The target is the medium/long-chain acyl-CoA thioesterase YigI from Acidobacteriota.

Target sequence: MPFEHKLNLRVARKHSDGVTVHFALRPEYLNLTGVLHGGVTASIADEAAWHAIENRFGYGARKSTTTEMKVNYLRPIGGKKVIARAYLLRAGATLCVSRVDIYDDRKNLSAIAIVTYMLL

Starting minibinder: SLEDELKGLTKEDPRKIVLDARGLSKDEAIAAVRRILERAVEDGVDPYEVSWYLQENIDVSDADWEVIDREATRIADELEAAAAQ

In silico complex, binder last:
Amino acid sequence: MPFEHKLNLRVARKHSDGVTVHFALRPEYLNLTGVLHGGVTASIADEAAWHAIENRFGYGARKSTTTEMKVNYLRPIGGKKVIARAYLLRAGATLCVSRVDIYDDRKNLSAIAIVTYMLL
Amino acid sequence: SLEDELKGLTKEDPRKIVLDARGLSKDEAIAAVRRILERAVEDGVDPYEVSWYLQENIDVSDADWEVIDREATRIADELEAAAAQ
């Protein structure tokens, strides 16, 4: 099964410039110290950016793929959920660039990402 | 009115409250959010949990959303700090 279908991610709010998504944490996503694996954080950023693109163009209207992502990890993430606010900063003819701000369940900014998608 | 909407909250689970803020000024919406979060703390409900629920269930413009969300965060921080003394 695709990895994306195993993520428990929900679009909580659609904005004119992007989306807010919620992601429920599961024990298998945590390292030995109870902190979210950085790779899962990156996957959340990627999915949130994808939702921002789909929100702009209509779900299923354009195929796209991630070409680049940079994540800065600011704070360990624990607790029960992660919240990602994705901003679609640029939607060009070929490339879409998004910023994703990732919060823990106490609303602490815990990671930021820039994600580039190529429209196909 | 805001006061009328808030009078009904004594029996509702704060995690399920929907707030129609379309007719409210920004300040009125913030006051309503504060009252809902205060109710959450009184009921032993995590104010951050209610704050996240309101993101889905408050009807405002995008510009007002950013301000209201920021204030909701500040209010939840205040209430959690006060509860911990």
């Amino acid at each position: 099964m695709p990895f994306e279908h195993k993520l428990n991610l929900r679009v909580a709010r659609k904005h004119s410039d992007g989306v807010t998504v919620h992601f429920a944490l599961r024990p298998e996503y945590l390292n030995l110290t109870g902190v979210l694996h950085g790779g899962v954080t990156a996957s959340i950023a990627d999915e949130a950016a994808w939702h921002a693109i789909e929100n702009r163009f209509g779900y299923g209207a354009r195929k796209s793929t991630t070409t680049e992502m940079k994540v800065n990890y600011l704070r360990p993430i624990g607790g029960k959920k992660v919240i990602a606010r994705a901003y679609l900063l640029r939607a060009g003819a070929t490339l879409c660039v998004s910023r994703v701000d990732i919060y823990d369940d106490r609303k602490n900014l815990s990671a930021i990402a820039i994600v580039t998608y190529m429209l196909l | 009115s805001l006061e009328d909407e808030l009078k009904g909250l004594t029996k509702e689970d704060p995690r399920k409250i929907v707030l129609d803020a379309r007719g409210l000024s920004k300040d009125e919406a913030i006051a309503a959010v504060r009252r809902i979060l205060e109710r959450a703390v009184e009921d032993g409900v995590d104010p951050y949990e209610v704050s996240w629920y309101l993101q889905e269930n408050i009807d405002v413009s995008d510009a007002d959303w950013e301000v209201i969300d920021r204030e909701a965060t500040r209010i939840a921080d205040e209430l959690e700090a006060a509860a911990a003394q």

All structures and binding outcomes here are computed rather than measured.

The first round mutates W to R at position 65 and T to D at position 73, in helix 4 of a binder that has no reliable placement on the target. The model says the pair weakens the interface. The mutant cannot be placed either, so no contacts explain the result, and the starting design remains the parent sequence.

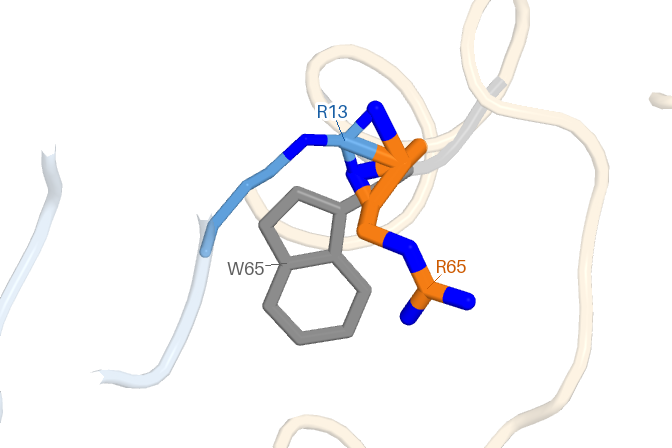
W to R at position 65 near target R13, with the old binder overlaid on the new pose (old side chain gray, new orange, target residues blue). Dashes in these pictures mark polar contacts in a single prediction; the discussion ignores those that don't recur across predictions.

Round 2 mutates D to R at position 77 in helix 4, where the aspartate has no assignable contacts. With this mutation present, the binder's hold is predicted to tighten. R77 hydrogen bonds to the backbone of target R106, suggesting that a long hydrogen-bond donor helps anchor the helix. This mutant becomes the parent sequence.

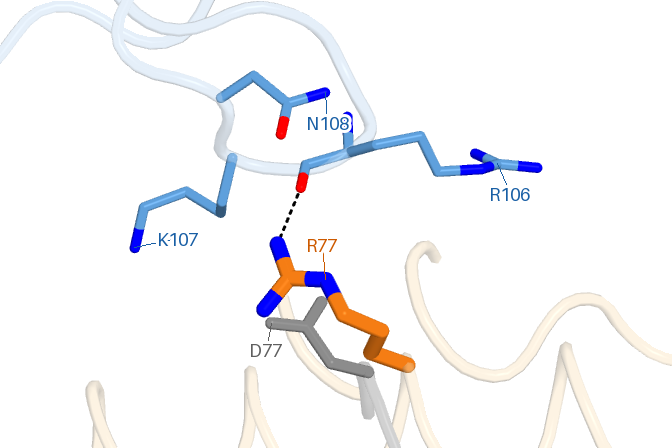
D to R at position 77, with target R106, K107 and N108.

Round 3 mutates Y to Q at position 48 in helix 3, where the tyrosine lies against target R106. Predicted binding is diminished. The binder loses its defined placement, perhaps because glutamine lacks a broad ring for the arginine to rest on. Y48 stays.

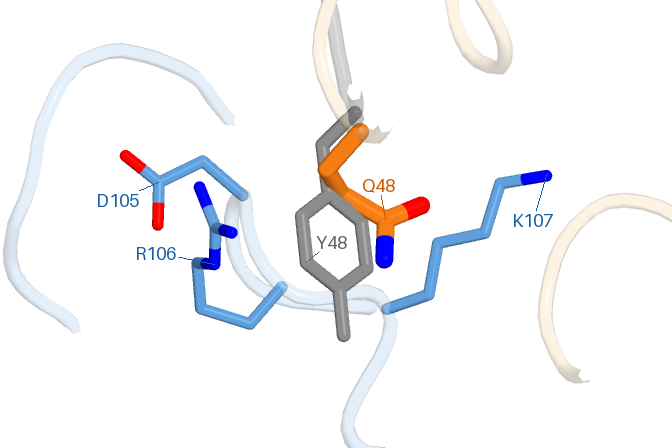
Y to Q at position 48, with target D105, R106 and K107.

Round 4 mutates D to F at position 46, a loop site salt-bridged to target R106, and Y to L at position 48, which touches the same arginine. The model says the pair greatly weakens the interface. No dependable complex emerges; losing the charge, the tyrosine ring or both could be responsible. Neither mutation is kept.

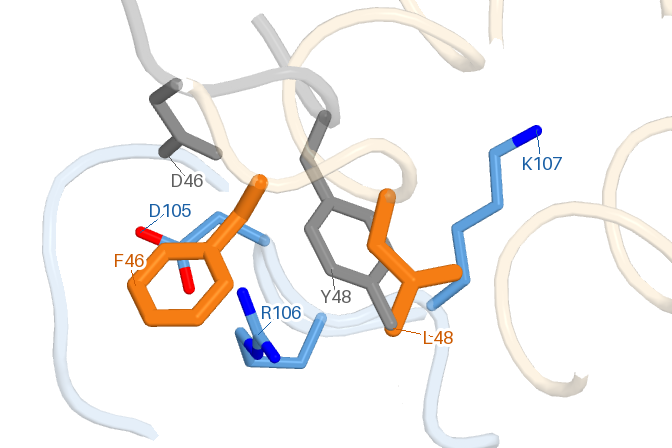
D to F at position 46 and Y to L at position 48, with target D105, R106 and K107.

Round 5 mutates W to L at position 65, where the tryptophan rests against target R13 and H15. Provided leucine is present, the hold is expected to tighten greatly. L65 touches only R13, while binder S51 gains a hydrogen bond to target K107 and binder W52 meets target Y103 and K107. Salt bridges from binder E49 and E66 to target K80 and R85, respectively, disappear. The smaller hydrophobic side chain may let the helices settle more snugly, and it joins the parent sequence.

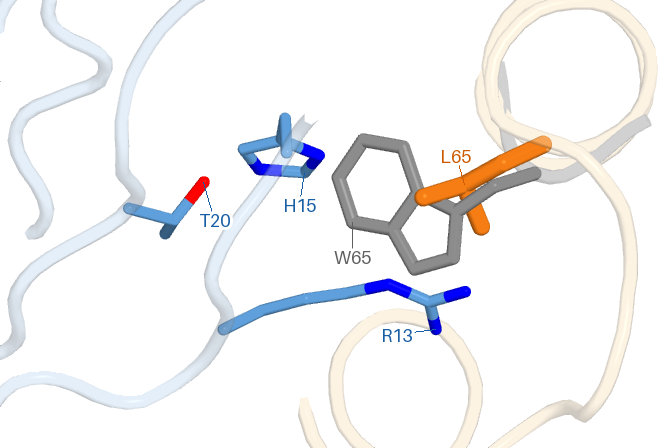
W to L at position 65, with target R13, H15 and T20.

Round 6 mutates W to F at position 52 and Q to M at position 55, both in helix 3. W52 contacts target K81, I83, Y103, D105 and K107 and hydrogen bonds to the D105 backbone; the backbone of Q55 bonds to target R13. Predicted binding is enhanced. F52 still covers K81, I83 and D105, M55 keeps the backbone bond, and binder E80 now leans on target R106. Binder S51 and R77 lose hydrogen bonds to target K107, as does binder E56 to target R13. A compact ring may fit better, but neither mutation can be credited alone. Both enter the parent sequence.

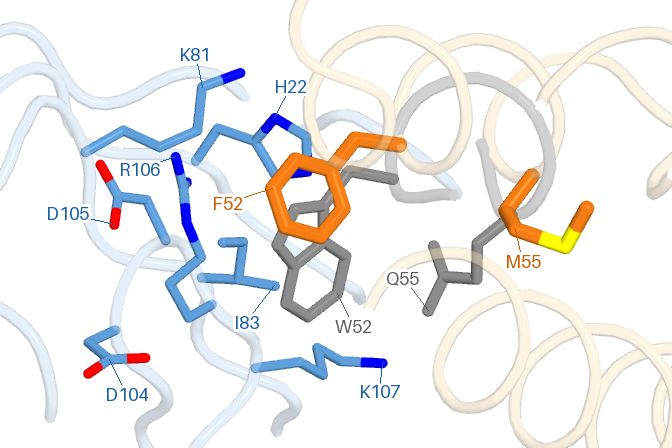
W to F at position 52 and Q to M at position 55, with target residues including K81, I83 and D105.

Round 7 mutates E to R at position 80 in helix 4, where the glutamate lies against target R106 and forms a salt bridge with it. The model says this severely weakens the interface. The binder no longer docks convincingly, probably because repulsion replaces attraction. E80 stays.

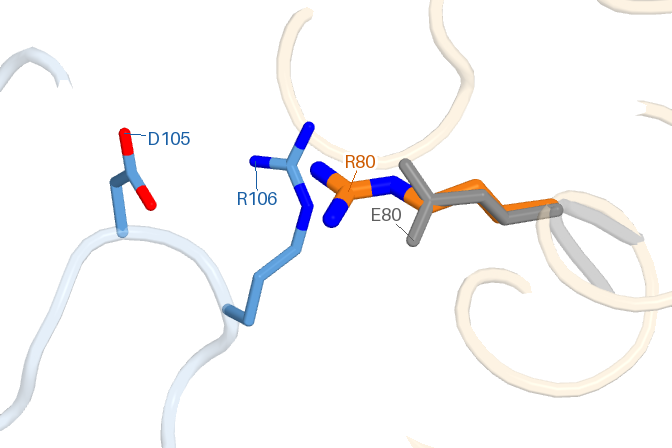
E to R at position 80, overlaid on the parent pose with target R106.

Round 8 mutates Y to F at position 48 and E to Q at position 80, both partners of target R106. With these mutations present, the modelled hold loosens sharply. F48 still meets the arginine, but Q80 only grazes it. The missing charge is a plausible cause, although the missing hydroxyl may also matter. Both are discarded.

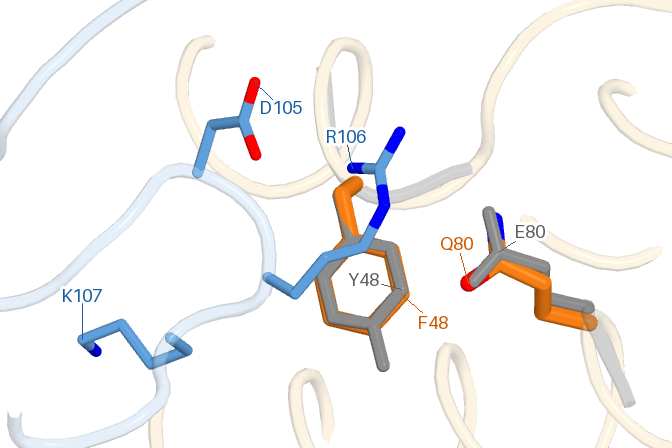
Y to F at position 48 and E to Q at position 80, with target D105, R106 and K107.

Round 9 mutates N to R at position 57 in helix 3 and D to G at position 69 in helix 4. N57 just brushes target R13, while D69 forms a salt bridge with target K107. Computed binding is greatly diminished, and the placement becomes uncertain. Glycine removes an acid and may destabilize the helix, while the added arginine may repel R13. The parent sequence stands.

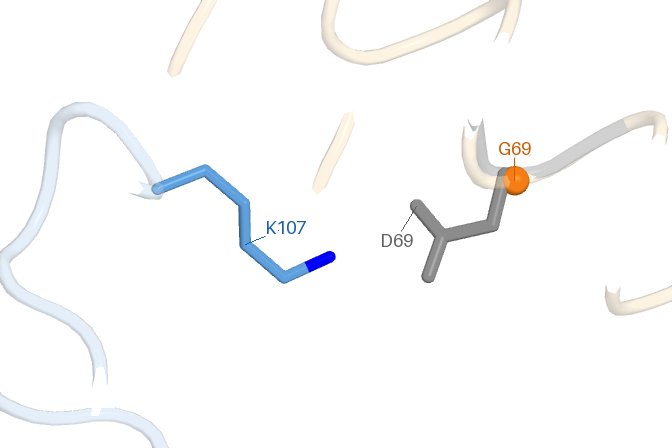
D to G at position 69, overlaid on the parent pose with target K107.

Round 10 mutates D to E at position 46, lengthening the loop acid that pairs with target R106. The model says this greatly weakens the interface. Yet the salt bridge survives and binder R77 gains a hydrogen bond to target N108, so the contacts do not explain the decline. D46 stays.

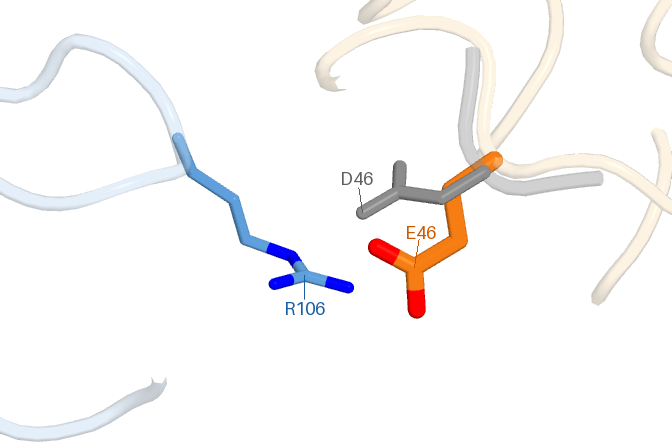
D to E at position 46, with target R106.

Round 11 mutates R to V at position 77, where the arginine bonds to the backbone of target R106. With valine present, the hold is predicted to loosen greatly. No clear binding arrangement remains, plausibly because valine is short, lacks a side-chain donor and suits helices poorly. It is dropped.

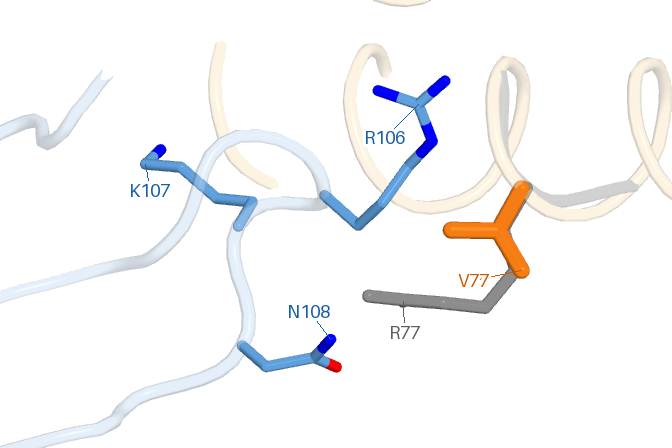
R to V at position 77, overlaid on the parent pose with target R106, K107 and N108.

Round 12 mutates R to M at position 77, replacing the same partner of the target's R106 backbone. Predicted binding is diminished. M77 makes no lasting target contact, which suggests that length without a donor is insufficient. R77 stays.

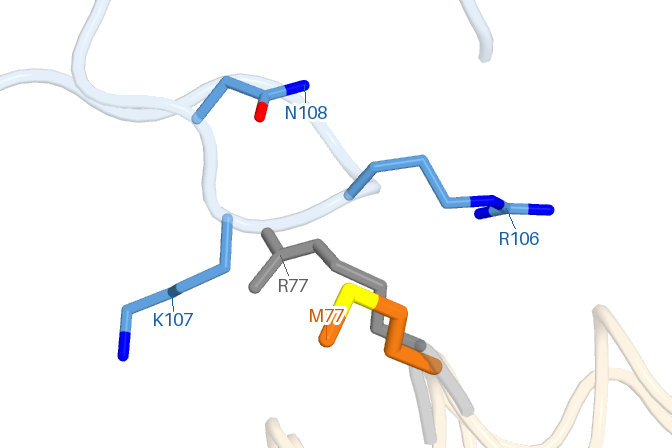
R to M at position 77, with target R106, K107 and N108.

Round 13 mutates I to Y at position 58, a loop residue whose backbone hydrogen bonds to target R13. The model says this severely weakens the interface. Docking becomes unreliable, perhaps because the bulky ring distorts the loop that presents this bond. I58 is retained.

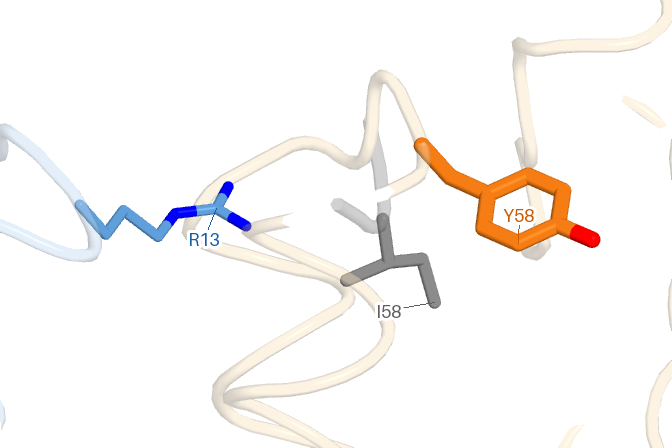
I to Y at position 58, overlaid on the parent pose with target R13.

Round 14 mutates D to P at position 69 and R to K at position 77, the partners of target K107 and the R106 backbone, respectively. With both present, the expected hold loosens sharply. The complex is poorly defined. Proline removes a charge and may kink helix 4, and lysine may not reproduce arginine's bonding geometry. Neither is kept.

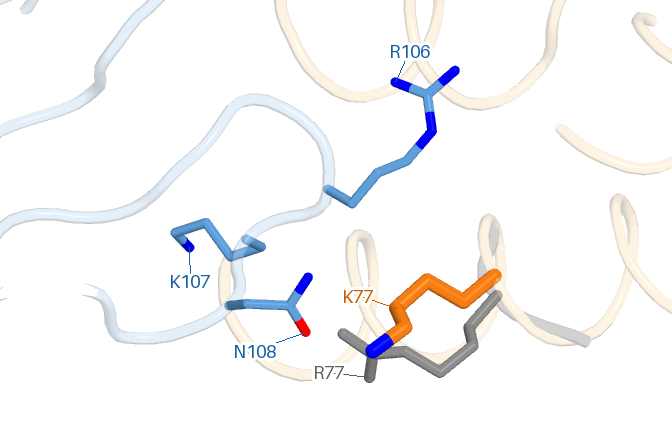
R to K at position 77, overlaid on the parent pose with target R106, K107 and N108.

Round 15 mutates E to D at position 56 in helix 3 and I to E at position 58. E56 forms a salt bridge with target R10 and touches target A12; the I58 backbone bonds to target R13. Predicted binding is greatly diminished. D56 keeps the bridge, but E58 only skims target R13 and K14, binder M55 loses its bond to R13, and binder E80 stops packing against target R106. Binder E49, S51 and F52 gain contacts with target K81, K107 and H22, respectively, which apparently cannot offset the lost backbone bonds. The parent sequence stands.

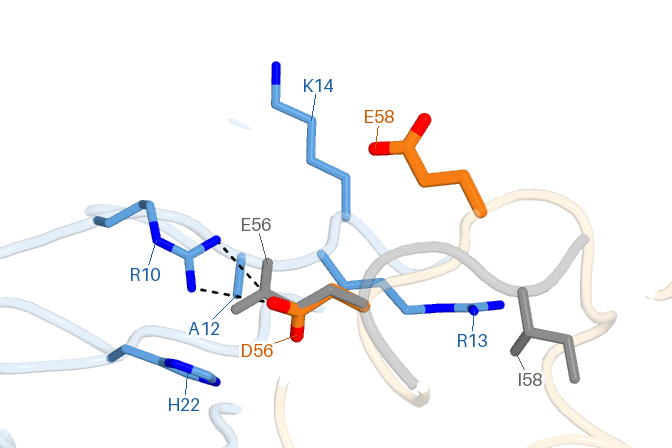
E to D at position 56 and I to E at position 58, with target residues including R10, A12 and R13.

Round 16 mutates E to A at position 80, removing an acid paired with target R106. The model says this weakens the interface. A80 has no persistent partner, and a new salt bridge between binder E49 and target K81 seems not to compensate. E80 stays.

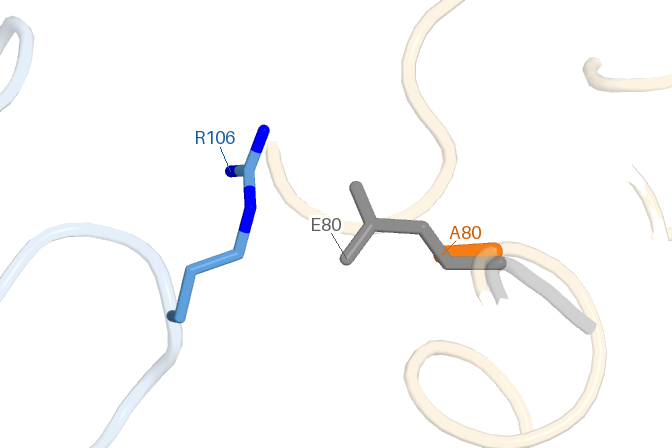
E to A at position 80, with target R106.

Round 17 mutates Y to W at position 48, which touches target R106, and F to M at position 52, which covers target K81, I83 and D105. With both present, the hold is predicted to loosen. W48 reaches target R106 and K107, and the backbone of binder E56 bonds to target R13, but M52 loses D105. Either extra bulk at 48 or the missing ring at 52 could be the cause. Both are dropped.

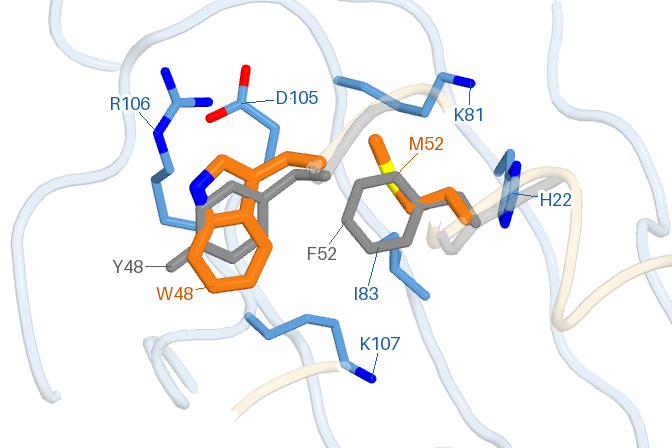
Y to W at position 48 and F to M at position 52, with target residues including K81, I83, D105 and R106.

Round 18 mutates Y to D at position 48, replacing the ring beside target R106 with an acid. Computed binding is greatly diminished, and no trustworthy placement remains. As with glutamine, this site seems to need a packing surface, which even an opposite charge cannot replace. Y48 stays.

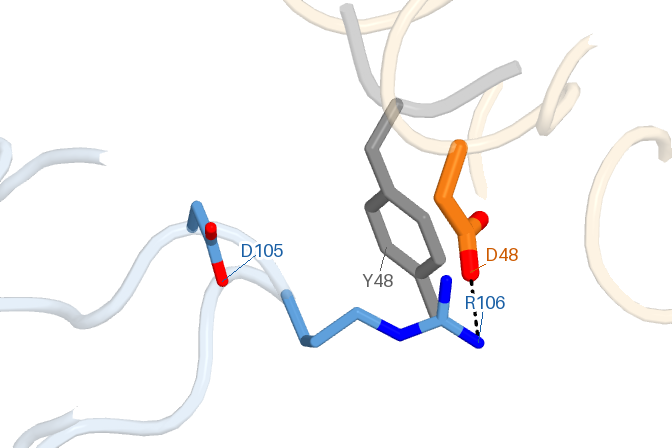
Y to D at position 48, with target D105 and R106.

Round 19 mutates F to Y at position 52, against target K81, I83 and D105, and R to N at position 77, bonded to the target's R106 backbone. The model says the pair greatly weakens the interface. The binder finds no settled position; the hydroxyl may be hard to accommodate, or asparagine too short to reach. Neither is kept.

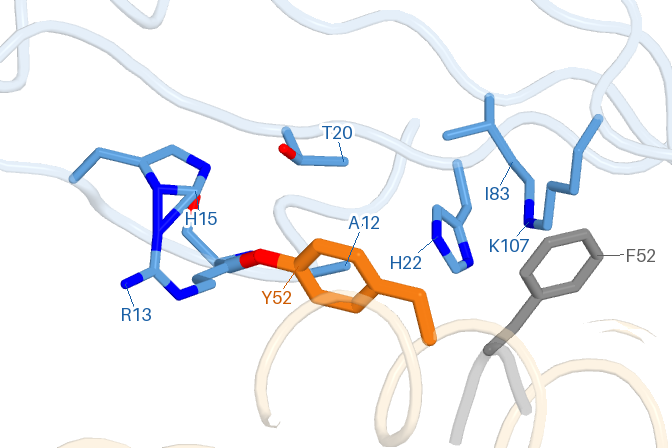
F to Y at position 52, with target residues including H22, I83 and K107.

The best design is the parent sequence from round 6, which carries F52, M55, L65 and R77 and is predicted to bind far better than the start.

Final sequence: SLEDELKGLTKEDPRKIVLDARGLSKDEAIAAVRRILERAVEDGVDPYEVSFYLMENIDVSDADLEVIDREATRIARELEAAAAQ

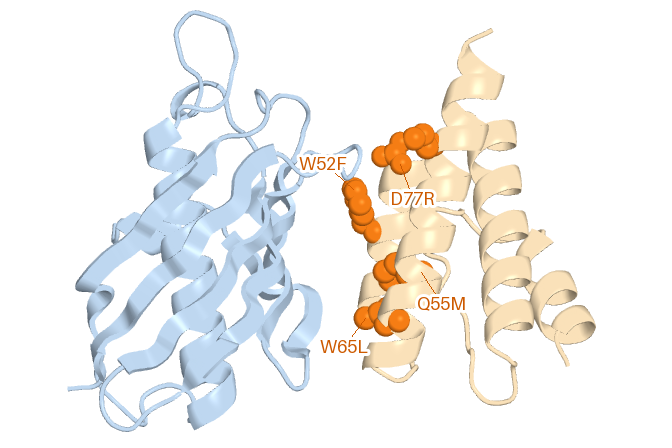
The final complex, with the target pale blue, the binder pale orange and side chains that differ from the start as orange spheres.

The predictions favor a binder that surrounds target R106 with aspartate at 46, tyrosine at 48, glutamate at 80 and an arginine at 77 that reaches its backbone. Beside these, binder D69 pairs with target K107 and binder T73 rests against it. On the target's strands, they favor moderately sized hydrophobic side chains: leucine at 65 against target R13, and phenylalanine at 52, introduced together with M55, over target K81 and I83. The binder's backbone at 55, 58 and 60 bonds to target R13, flanked by binder E56 on target R10 and binder D62 on target H15 and S16.

The predictions disfavor removing or reversing the charge at 80, lengthening the acid at 46, trading the ring at 48 for a smaller polar group, placing a hydrophobic residue at 77, and putting a bulky ring in the loop at 58.